Designing a minibinder against a clostridial ribonuclease H

An arginine projects from a helix of ribonuclease H from Clostridia, an enzyme that cuts the RNA strand of RNA–DNA hybrids. Around it lie a second arginine, a serine, a phenylalanine and an aspartate, and a strand runs nearby. Together they form the core of the site for an 84-residue minibinder. Every structure here is computed, and every outcome is a prediction from a modeled interface rather than a measurement.

Target sequence: MKVNIYLETDKQCQACIQRKYGYVIEIMHHGQIVTREGFGCVVSTYHQCNLQALAEALARFHSSCEICIHTKDTFVASRVLRISDLAAGGFKDTKGNEIKNADEWRKVYQPIDRLKLEVSSSAGTHSYSQWLQEEMIKHGDS

Starting binder sequence: DGMIEVEVRAGREKALLVLDLEDGAYLVVLFSPRREQFKLLAFYKVKNRAELRRALEKIVAKVREVDPELAERLERRAREVLGI

Predicted complex (target, then binder):
Amino acid sequence: MKVNIYLETDKQCQACIQRKYGYVIEIMHHGQIVTREGFGCVVSTYHQCNLQALAEALARFHSSCEICIHTKDTFVASRVLRISDLAAGGFKDTKGNEIKNADEWRKVYQPIDRLKLEVSSSAGTHSYSQWLQEEMIKHGDS
Amino acid sequence: DGMIEVEVRAGREKALLVLDLEDGAYLVVLFSPRREQFKLLAFYKVKNRAELRRALEKIVAKVREVDPELAERLERRAREVLGI
């Protein structure tokens, strides 16, 4: 069974600021599309915000499947494909120091490893980009 | 942000090569138009420019097995962007 995860954020600047994020989990089941959505806020960089959204989406998974992660963030889209290698190296750079966002990457890795998820990705604007951005405006803090 | 990206297209196929400067890795992926997704084709850790050149040769050879035109475009563009 193949599942699509779509990520978006309200802001794409690189600064560490308050950001909104959202995700859509899309499943094709007996010719029907079933979706699950989630939203939140975080004070983070752009990459951390996308990793937060991804970790929250993955936390809702309970069984093995094939996943495709759709995001504008090429950093996330490329690195997630080799996340097992990052984990095998202890989430460390070539100098032996922790990589940037190591904690965020560990949270993403845990469900992928636990459930043996087969990972692919797509980089760029996706089918839910506009919808998620509009919904993030509606999902302000209350 | 610590990555150098090279993307090329030949017909319906894409290749994305990434030099991850923090981890010293190359990521080469193929994009299938029907699936519109990247999967890992090959990755190599490199420490210097000589290893980078050798890794590129290996990556290009692997891409050639799938799509010779894509491999030719990848090699040309990657050498331009990476200065090798």
């Amino acid at each position: 069974m193949k599942v699509n995860i779509y990520l978006e954020t309200d802001k794409q600047c690189q600064a560490c600021i308050q950001r909104k994020y959202g995700y859509v989990i899309e499943i094709m089941h007996h010719g029907q599309i079933v979706t699950r959505e989630g939203f939140g806020c975080v004070v983070s960089t752009y990459h951390q915000c996308n990793l937060q959204a991804l970790a929250e989406a993955l936390a809702r998974f309970h069984s093995s499947c094939e996943i495709c992660i759709h995001t504008k963030d090429t950093f996330v889209a490329s690195r997630v494909l080799r996340i097992s290698d990052l984990a095998a190296g202890g989430f460390k750079d070539t100098k032996g120091n922790e990589i940037k966002n190591a904690d965020e990457w560990r949270k993403v890795y845990q469900p992928i490893d636990r459930l043996k998820l087969e990972v692919s990705s797509s980089a760029g604007t996706h089918s839910y980009s506009q919808w998620l951005q509009e919904e993030m405006i509606k999902h302000g803090d209350s | 942000d610590g990555m150098i990206e090279v993307e090329v297209r030949a017909g319906r196929e894409k290749a994305l090569l990434v030099l991850d400067l923090e981890d010293g890795a190359y990521l080469v992926v193929l994009f299938s138009p029907r699936r519109e997704q990247f999967k890992l084709l090959a990755f190599y850790k490199v420490k210097n420019r000589a290893e980078l050149r050798r890794a590129l040769e290996k990556i290009v050879a692997k891409v050639r097995e799938v799509d010779p035109e894509l491999a030719e475009r990848l090699e040309r563009r990657a050498r331009e962007v990476l200065g090798i």

That arginine is target Arg82, which forms salt bridges with binder Asp20 and Asp23, while target Arg79 pairs with binder Asp20 and Glu22. The binder's fourth strand lies along target residues Glu118 to Ser122. Each candidate is made from, and compared with, the best design so far, called the parent sequence.

The first candidate combines Glu22Arg, in a loop, with Leu27Phe, on the third strand, and its predicted binding is far weaker. Besides pairing with target Arg79, Glu22 rests against target Ile99 and Lys100 and hydrogen-bonds to the Lys100 backbone. Leu27 has no lasting target contact. The candidate cannot be placed reliably, so its contacts are unknown. Repulsion between the new arginine and Arg79 is a likely cause, although the substitutions are not separated. Neither is kept.

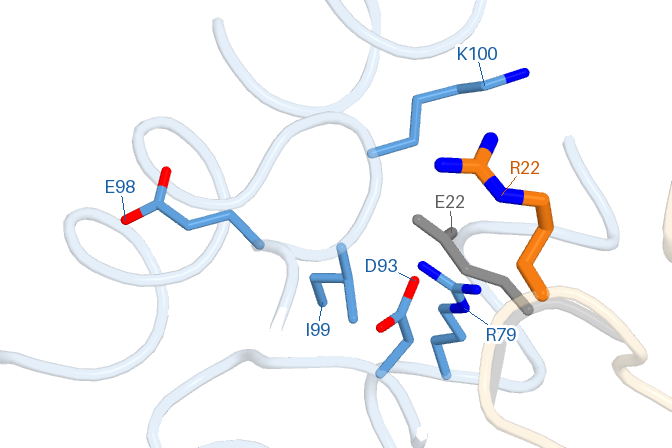
Glu22Arg near target Arg79, Ile99 and Lys100, with the old side chain in gray, the new one in orange and target residues in blue. These views use one predicted model apiece and draw its polar contacts as dashes; the text follows the consensus of the predictions, so the two can differ.

Next, Glu22Arg comes with Asp23Glu in the same loop and Gln37Tyr on the fourth strand. This candidate is predicted to bind far worse. In the parent sequence the loop's acids engage the target arginines, and Gln37 hydrogen-bonds to target Lys2 and Ser120. No dependable arrangement emerges afterward, perhaps because a reversed charge and a bulky ring disturb separate parts of the interface at once. The parent sequence stays.

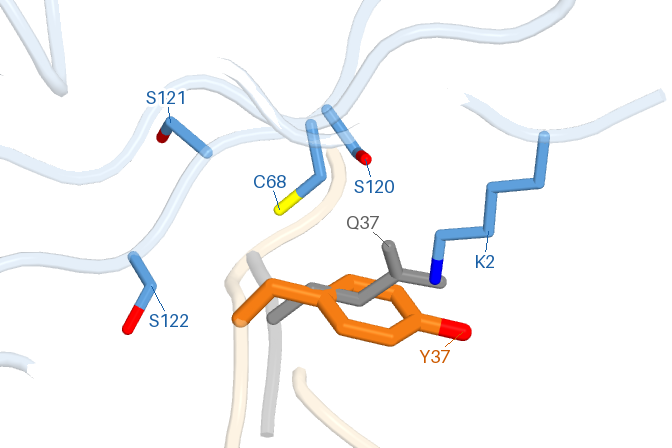
Gln37Tyr, laid onto the parent's pose, near target Lys2, Cys68 and Ser120.

Phe38His, alone on the fourth strand, has a negative predicted effect and is dropped. Phe38 makes a backbone-to-backbone hydrogen bond with target Ser121, whereas the histidine version has an uncertain position on the target. Histidine offers the same backbone groups, so that bond does not explain the result. The more hydrophobic phenyl ring may help hold the strand in place.

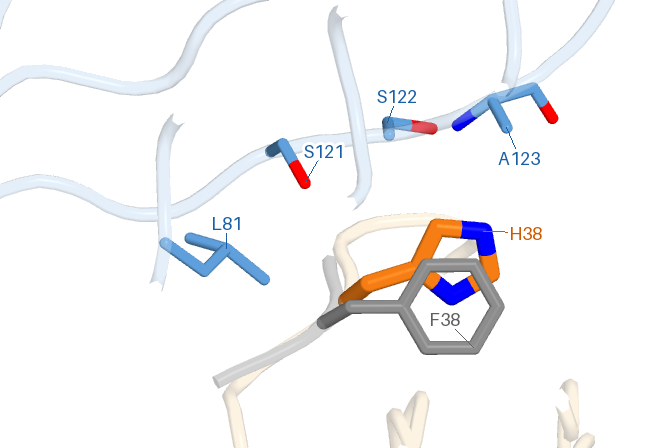
Phe38His beside target Leu81, Ser121 and Ser122.

With Leu27Lys and Phe43Val, predicted binding is greatly reduced. Phe43, on the fourth strand, lies against target Asp85, and the candidate has no well-defined bound position. Valine may be too short to keep that contact, and lysine may bring an unwelcome positive charge near target Arg82. Either could be responsible, and both are discarded.

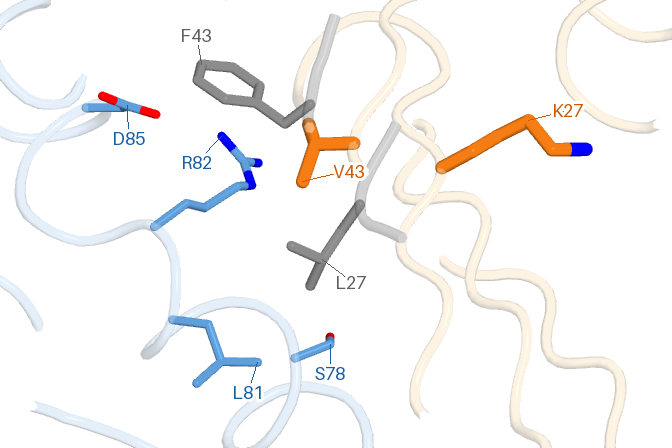
Phe43Val and Leu27Lys with target Ser78, Leu81, Arg82 and Asp85.

Asp1Ala at the amino terminus, Glu5Asp on the first strand and Asp20Asn on the second are together predicted to be very damaging. Originally, Asp1 hydrogen-bonds to target His47, Glu5 leans on target Thr74, and Asp20 bridges the target arginines. The new contacts cannot be read with confidence. Asparagine keeps the shape of aspartate but lacks its charge, which makes the lost salt bridges a plausible, though unisolated, cause. The starting design remains the parent sequence.

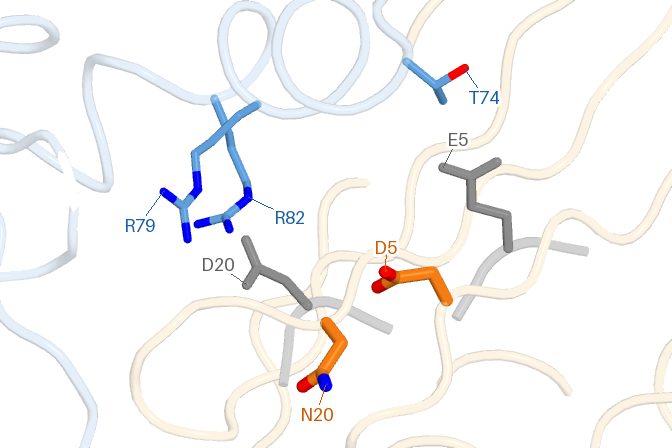
Asp20Asn and Glu5Asp, laid onto the parent's pose, near target Thr74, Arg79 and Arg82.

Met3Lys, on the first strand, makes predicted binding far weaker and is not retained. The flexible, nonpolar methionine settles against the ring of target Phe75, while the lysine version yields no trustworthy complex. Because the side chains are similar in length, the likely problem is putting a positive charge on a hydrophobic patch close to target Arg79.

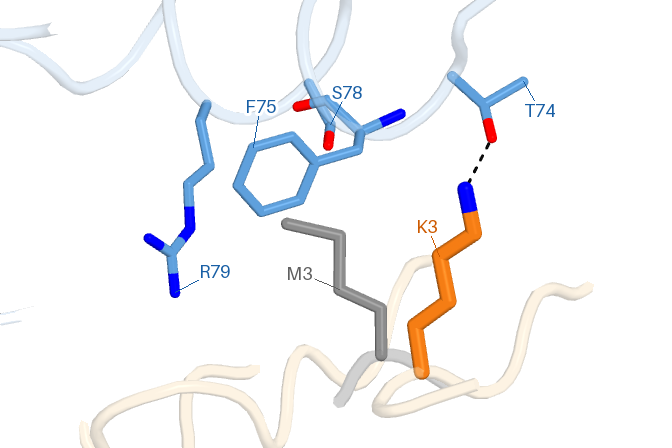
Met3Lys among target Thr74, Phe75, Ser78 and Arg79.

Arg54Glu, in the binder's first helix, leaves predicted binding essentially unchanged. Neither side chain keeps up a contact with the target, which suggests that a charge reversal matters little at this distance from the interface. The parent sequence retains Arg54.

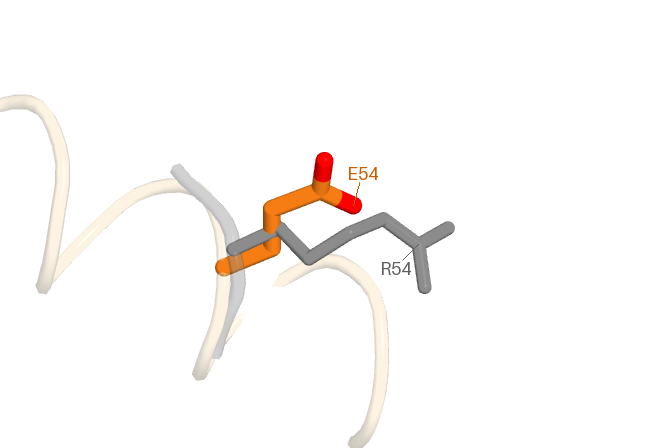
Arg54Glu, with no target residue near enough to be drawn.

The candidate carrying Met3Ala, Leu27Arg and Glu36Asp is predicted to bind worse and is set aside. Glu36, on the fourth strand, hydrogen-bonds through its backbone to target Ser122, something aspartate could also do. With no reliable placement for the candidate, the cause is open. Alanine may give up the contact with target Phe75, or the new arginine may be repelled by the basic target helix.

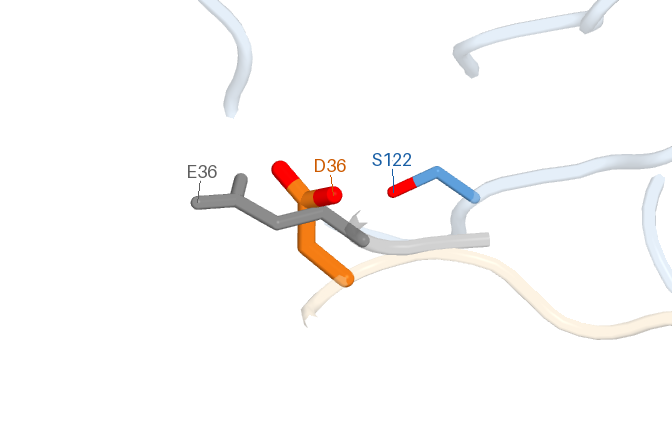
Glu36Asp next to target Ser122.

Glu5Gln, Leu27Tyr and Phe31Trp together make predicted binding much stronger, and this candidate becomes the parent sequence. Where leucine made no steady contact, Tyr27 lies against target Ser78 and Arg82. Gln5 only grazes target Thr74, and Trp31, at a previously noncontacting third-strand position, just reaches target Ser122. Elsewhere, binder Asp20 and Ala25 now press against Arg82, and Glu22 gains a backbone-to-backbone hydrogen bond with target Thr94. An aromatic ring is a good partner for the long side chain and flat charged tip of arginine, so tyrosine is an attractive explanation, but the gain belongs to the three substitutions jointly.

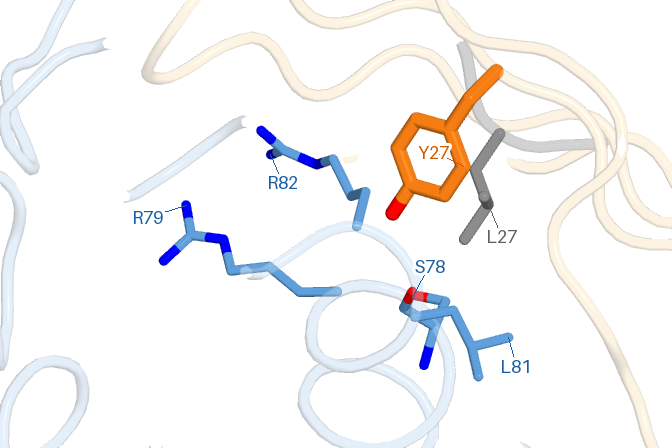
Leu27Tyr with target Ser78, Arg79, Leu81 and Arg82.

Gln37Asn is predicted to be tolerated, with little change either way. The shorter amide keeps the hydrogen bond to target Ser120 but gives up the close packing there and the bond to target Lys2. Those extra contacts apparently contribute little. Gln37 stays in the parent sequence.

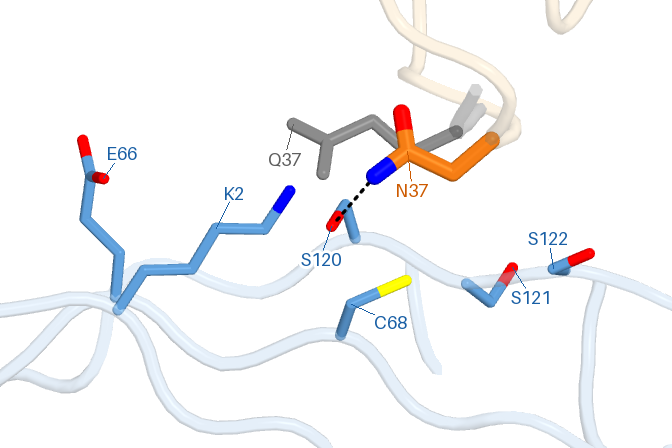
Gln37Asn near target Lys2, Glu66 and Ser120.

For Val18Ile, on the second strand, the predicted effect is positive, and the substitution is carried forward. Both valine and isoleucine merely brush target Ser78, so the contacts do not account for the gain. Isoleucine keeps the branching that suits a strand, and its extra carbon may fill space a little better.

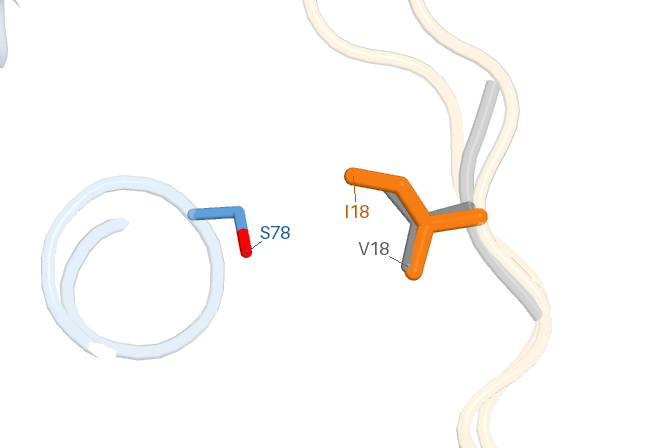
Val18Ile beside target Ser78.

Tyr27His with Gln37Pro greatly reduces predicted binding, and neither is kept. The parent's tyrosine covers target Ser78 and Arg82, and its glutamine bonds to target Lys2 and Ser120, but the candidate finds no convincing fit. Histidine offers a smaller ring. Proline lacks a backbone amide hydrogen and tends to distort strands, here right beside the pairing of binder Phe38 with target Ser121. Both changes could contribute.

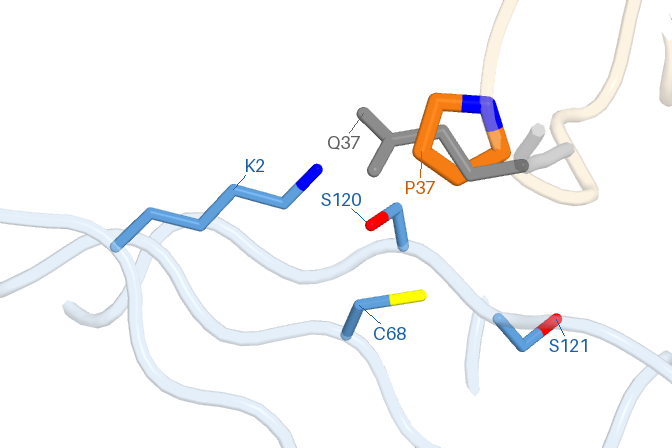
Gln37Pro near target Lys2, Ser120 and Ser121.

Two loop substitutions, Glu22Asp and Arg35Lys, give weaker predicted binding. Asp22 preserves the contacts with target Arg79, Thr94 and Ile99 but loses the hydrogen bond to the Lys100 backbone. Arg35 lightly touches target Lys2 and Glu66, whereas Lys35 touches only Lys2. Binder Phe38 gains packing against target Ser121, while binder Leu40 parts from target Leu81. Both charges are conserved, so shorter reach is a reasonable guess at the cause. The parent sequence is unaltered.

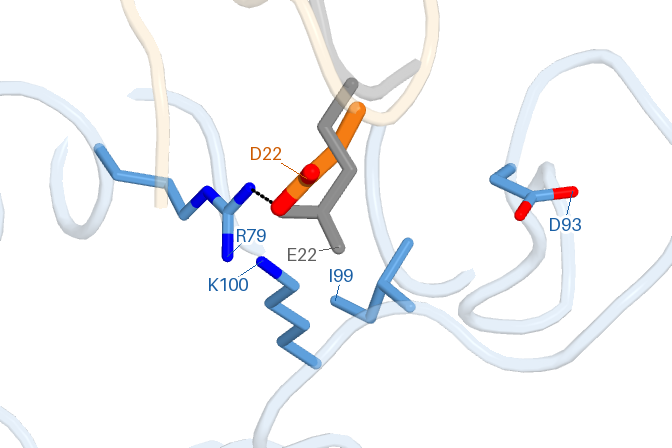
Glu22Asp with target Arg79, Ile99 and Lys100.

The pair Arg9Ser and Phe43Leu is predicted to be advantageous and enters the parent sequence. Position 9, on the first strand, has no regular target contact before or after. Leu43 sits against target Arg82 and Asp85, just as Phe43 does in its parent, so an aromatic ring seems unnecessary here. Binder Lys45 gains a salt bridge to Asp85, which may outweigh the approach of binder Asp23 to that same acid and the loss of binder Leu40's contact with target Leu81. The share of each substitution is unknown.

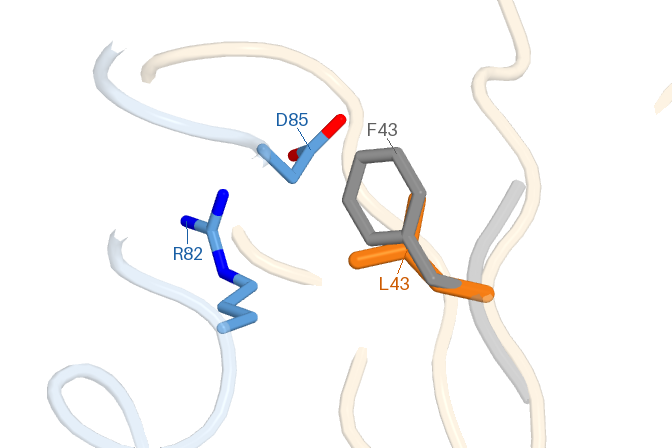
Phe43Leu next to target Arg82 and Asp85.

With Val29Ala on the third strand and Ile84Val at the carboxyl terminus, predicted binding is improved, and both are adopted. Val29 is in firm contact with target Leu81, which Ala29 scarcely reaches, and position 84 makes no steady contact in either form. Meanwhile the binder gathers around target Ser78: Gln5 hydrogen-bonds to it, Ile18 packs against it, and Tyr27 bonds to its backbone. Binder Lys39 loses its packing on target Ser120. A smaller residue at 29 may let the sheet settle closer to the helix, although that substitution is not tested alone.

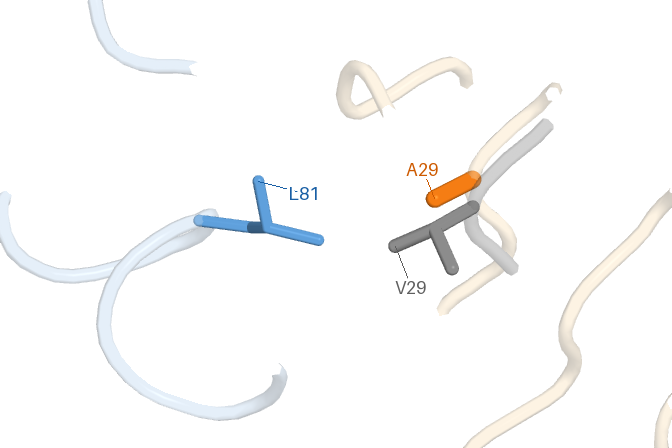
Val29Ala beside target Leu81.

Asp20Tyr combined with Ala29Ile is predicted to bind far worse, so the parent sequence stands. Asp20 pairs with target Arg79 and Arg82, Ala29 skims target Leu81, and their replacements leave the binding arrangement unresolved. Tyrosine removes the negative charge between the arginines, and isoleucine may crowd the helix, but these explanations cannot be told apart.

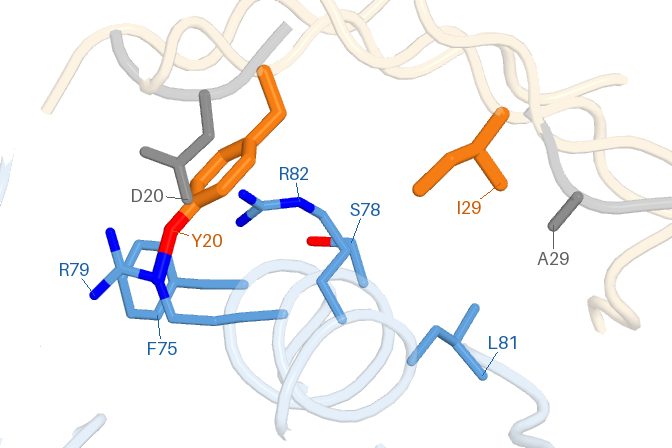
Asp20Tyr and Ala29Ile with target Phe75, Arg79, Leu81 and Arg82.

The best design overall is therefore the candidate that introduces Val29Ala and Ile84Val and inherits Glu5Gln, Arg9Ser, Val18Ile, Leu27Tyr, Phe31Trp and Phe43Leu. Its predicted binding is far stronger than that of the start, and its interface is modeled with confidence.

Final binder sequence: DGMIQVEVSAGREKALLILDLEDGAYYVALWSPRREQFKLLALYKVKNRAELRRALEKIVAKVREVDPELAERLERRAREVLGV

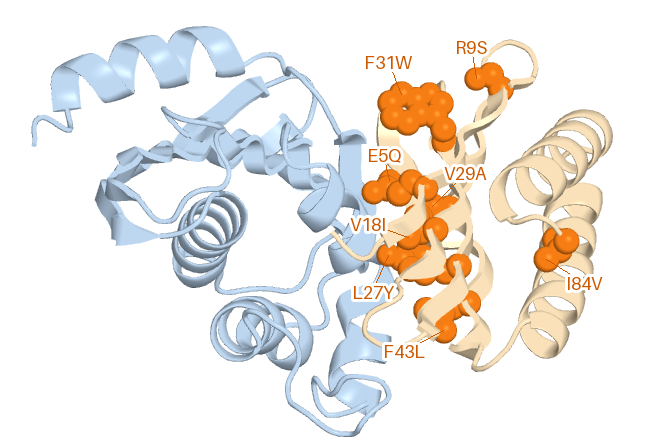
The final complex, with the target in pale blue, the binder in pale orange and side chains that differ from the start as orange spheres.

Against this target, the predictions favor a binder that meets Arg79 and Arg82 with both opposite charge and close packing. Binder Asp20, Glu22 and Asp23 supply the acids, with glutamate at 22 long enough to reach the target's Lys100 backbone. Binder Tyr27, Ala25, Leu40 and Leu43 surround Arg82 with aromatic and aliphatic surface, and Lys45 pairs with target Asp85. Along the same helix, the favored design has nonpolar Met3 on target Phe75, Gln5 and Ile18 at target Ser78, and a small residue at 29 opposite target Leu81. At the target strand, it keeps Phe38 paired by its backbone with Ser121, an amide at 37 bonded to Ser120, and basic Arg35 and Lys39 facing target Glu66 and Glu118.

The predictions argue most directly against lysine at binder position 3 and histidine at 38. With less certainty, because the evidence comes from combined substitutions, they also disfavor positive charge at 22 or 27, a shorter acid at 22, loss of the acid at 20, a bulky residue at 29 and proline in the pairing strand.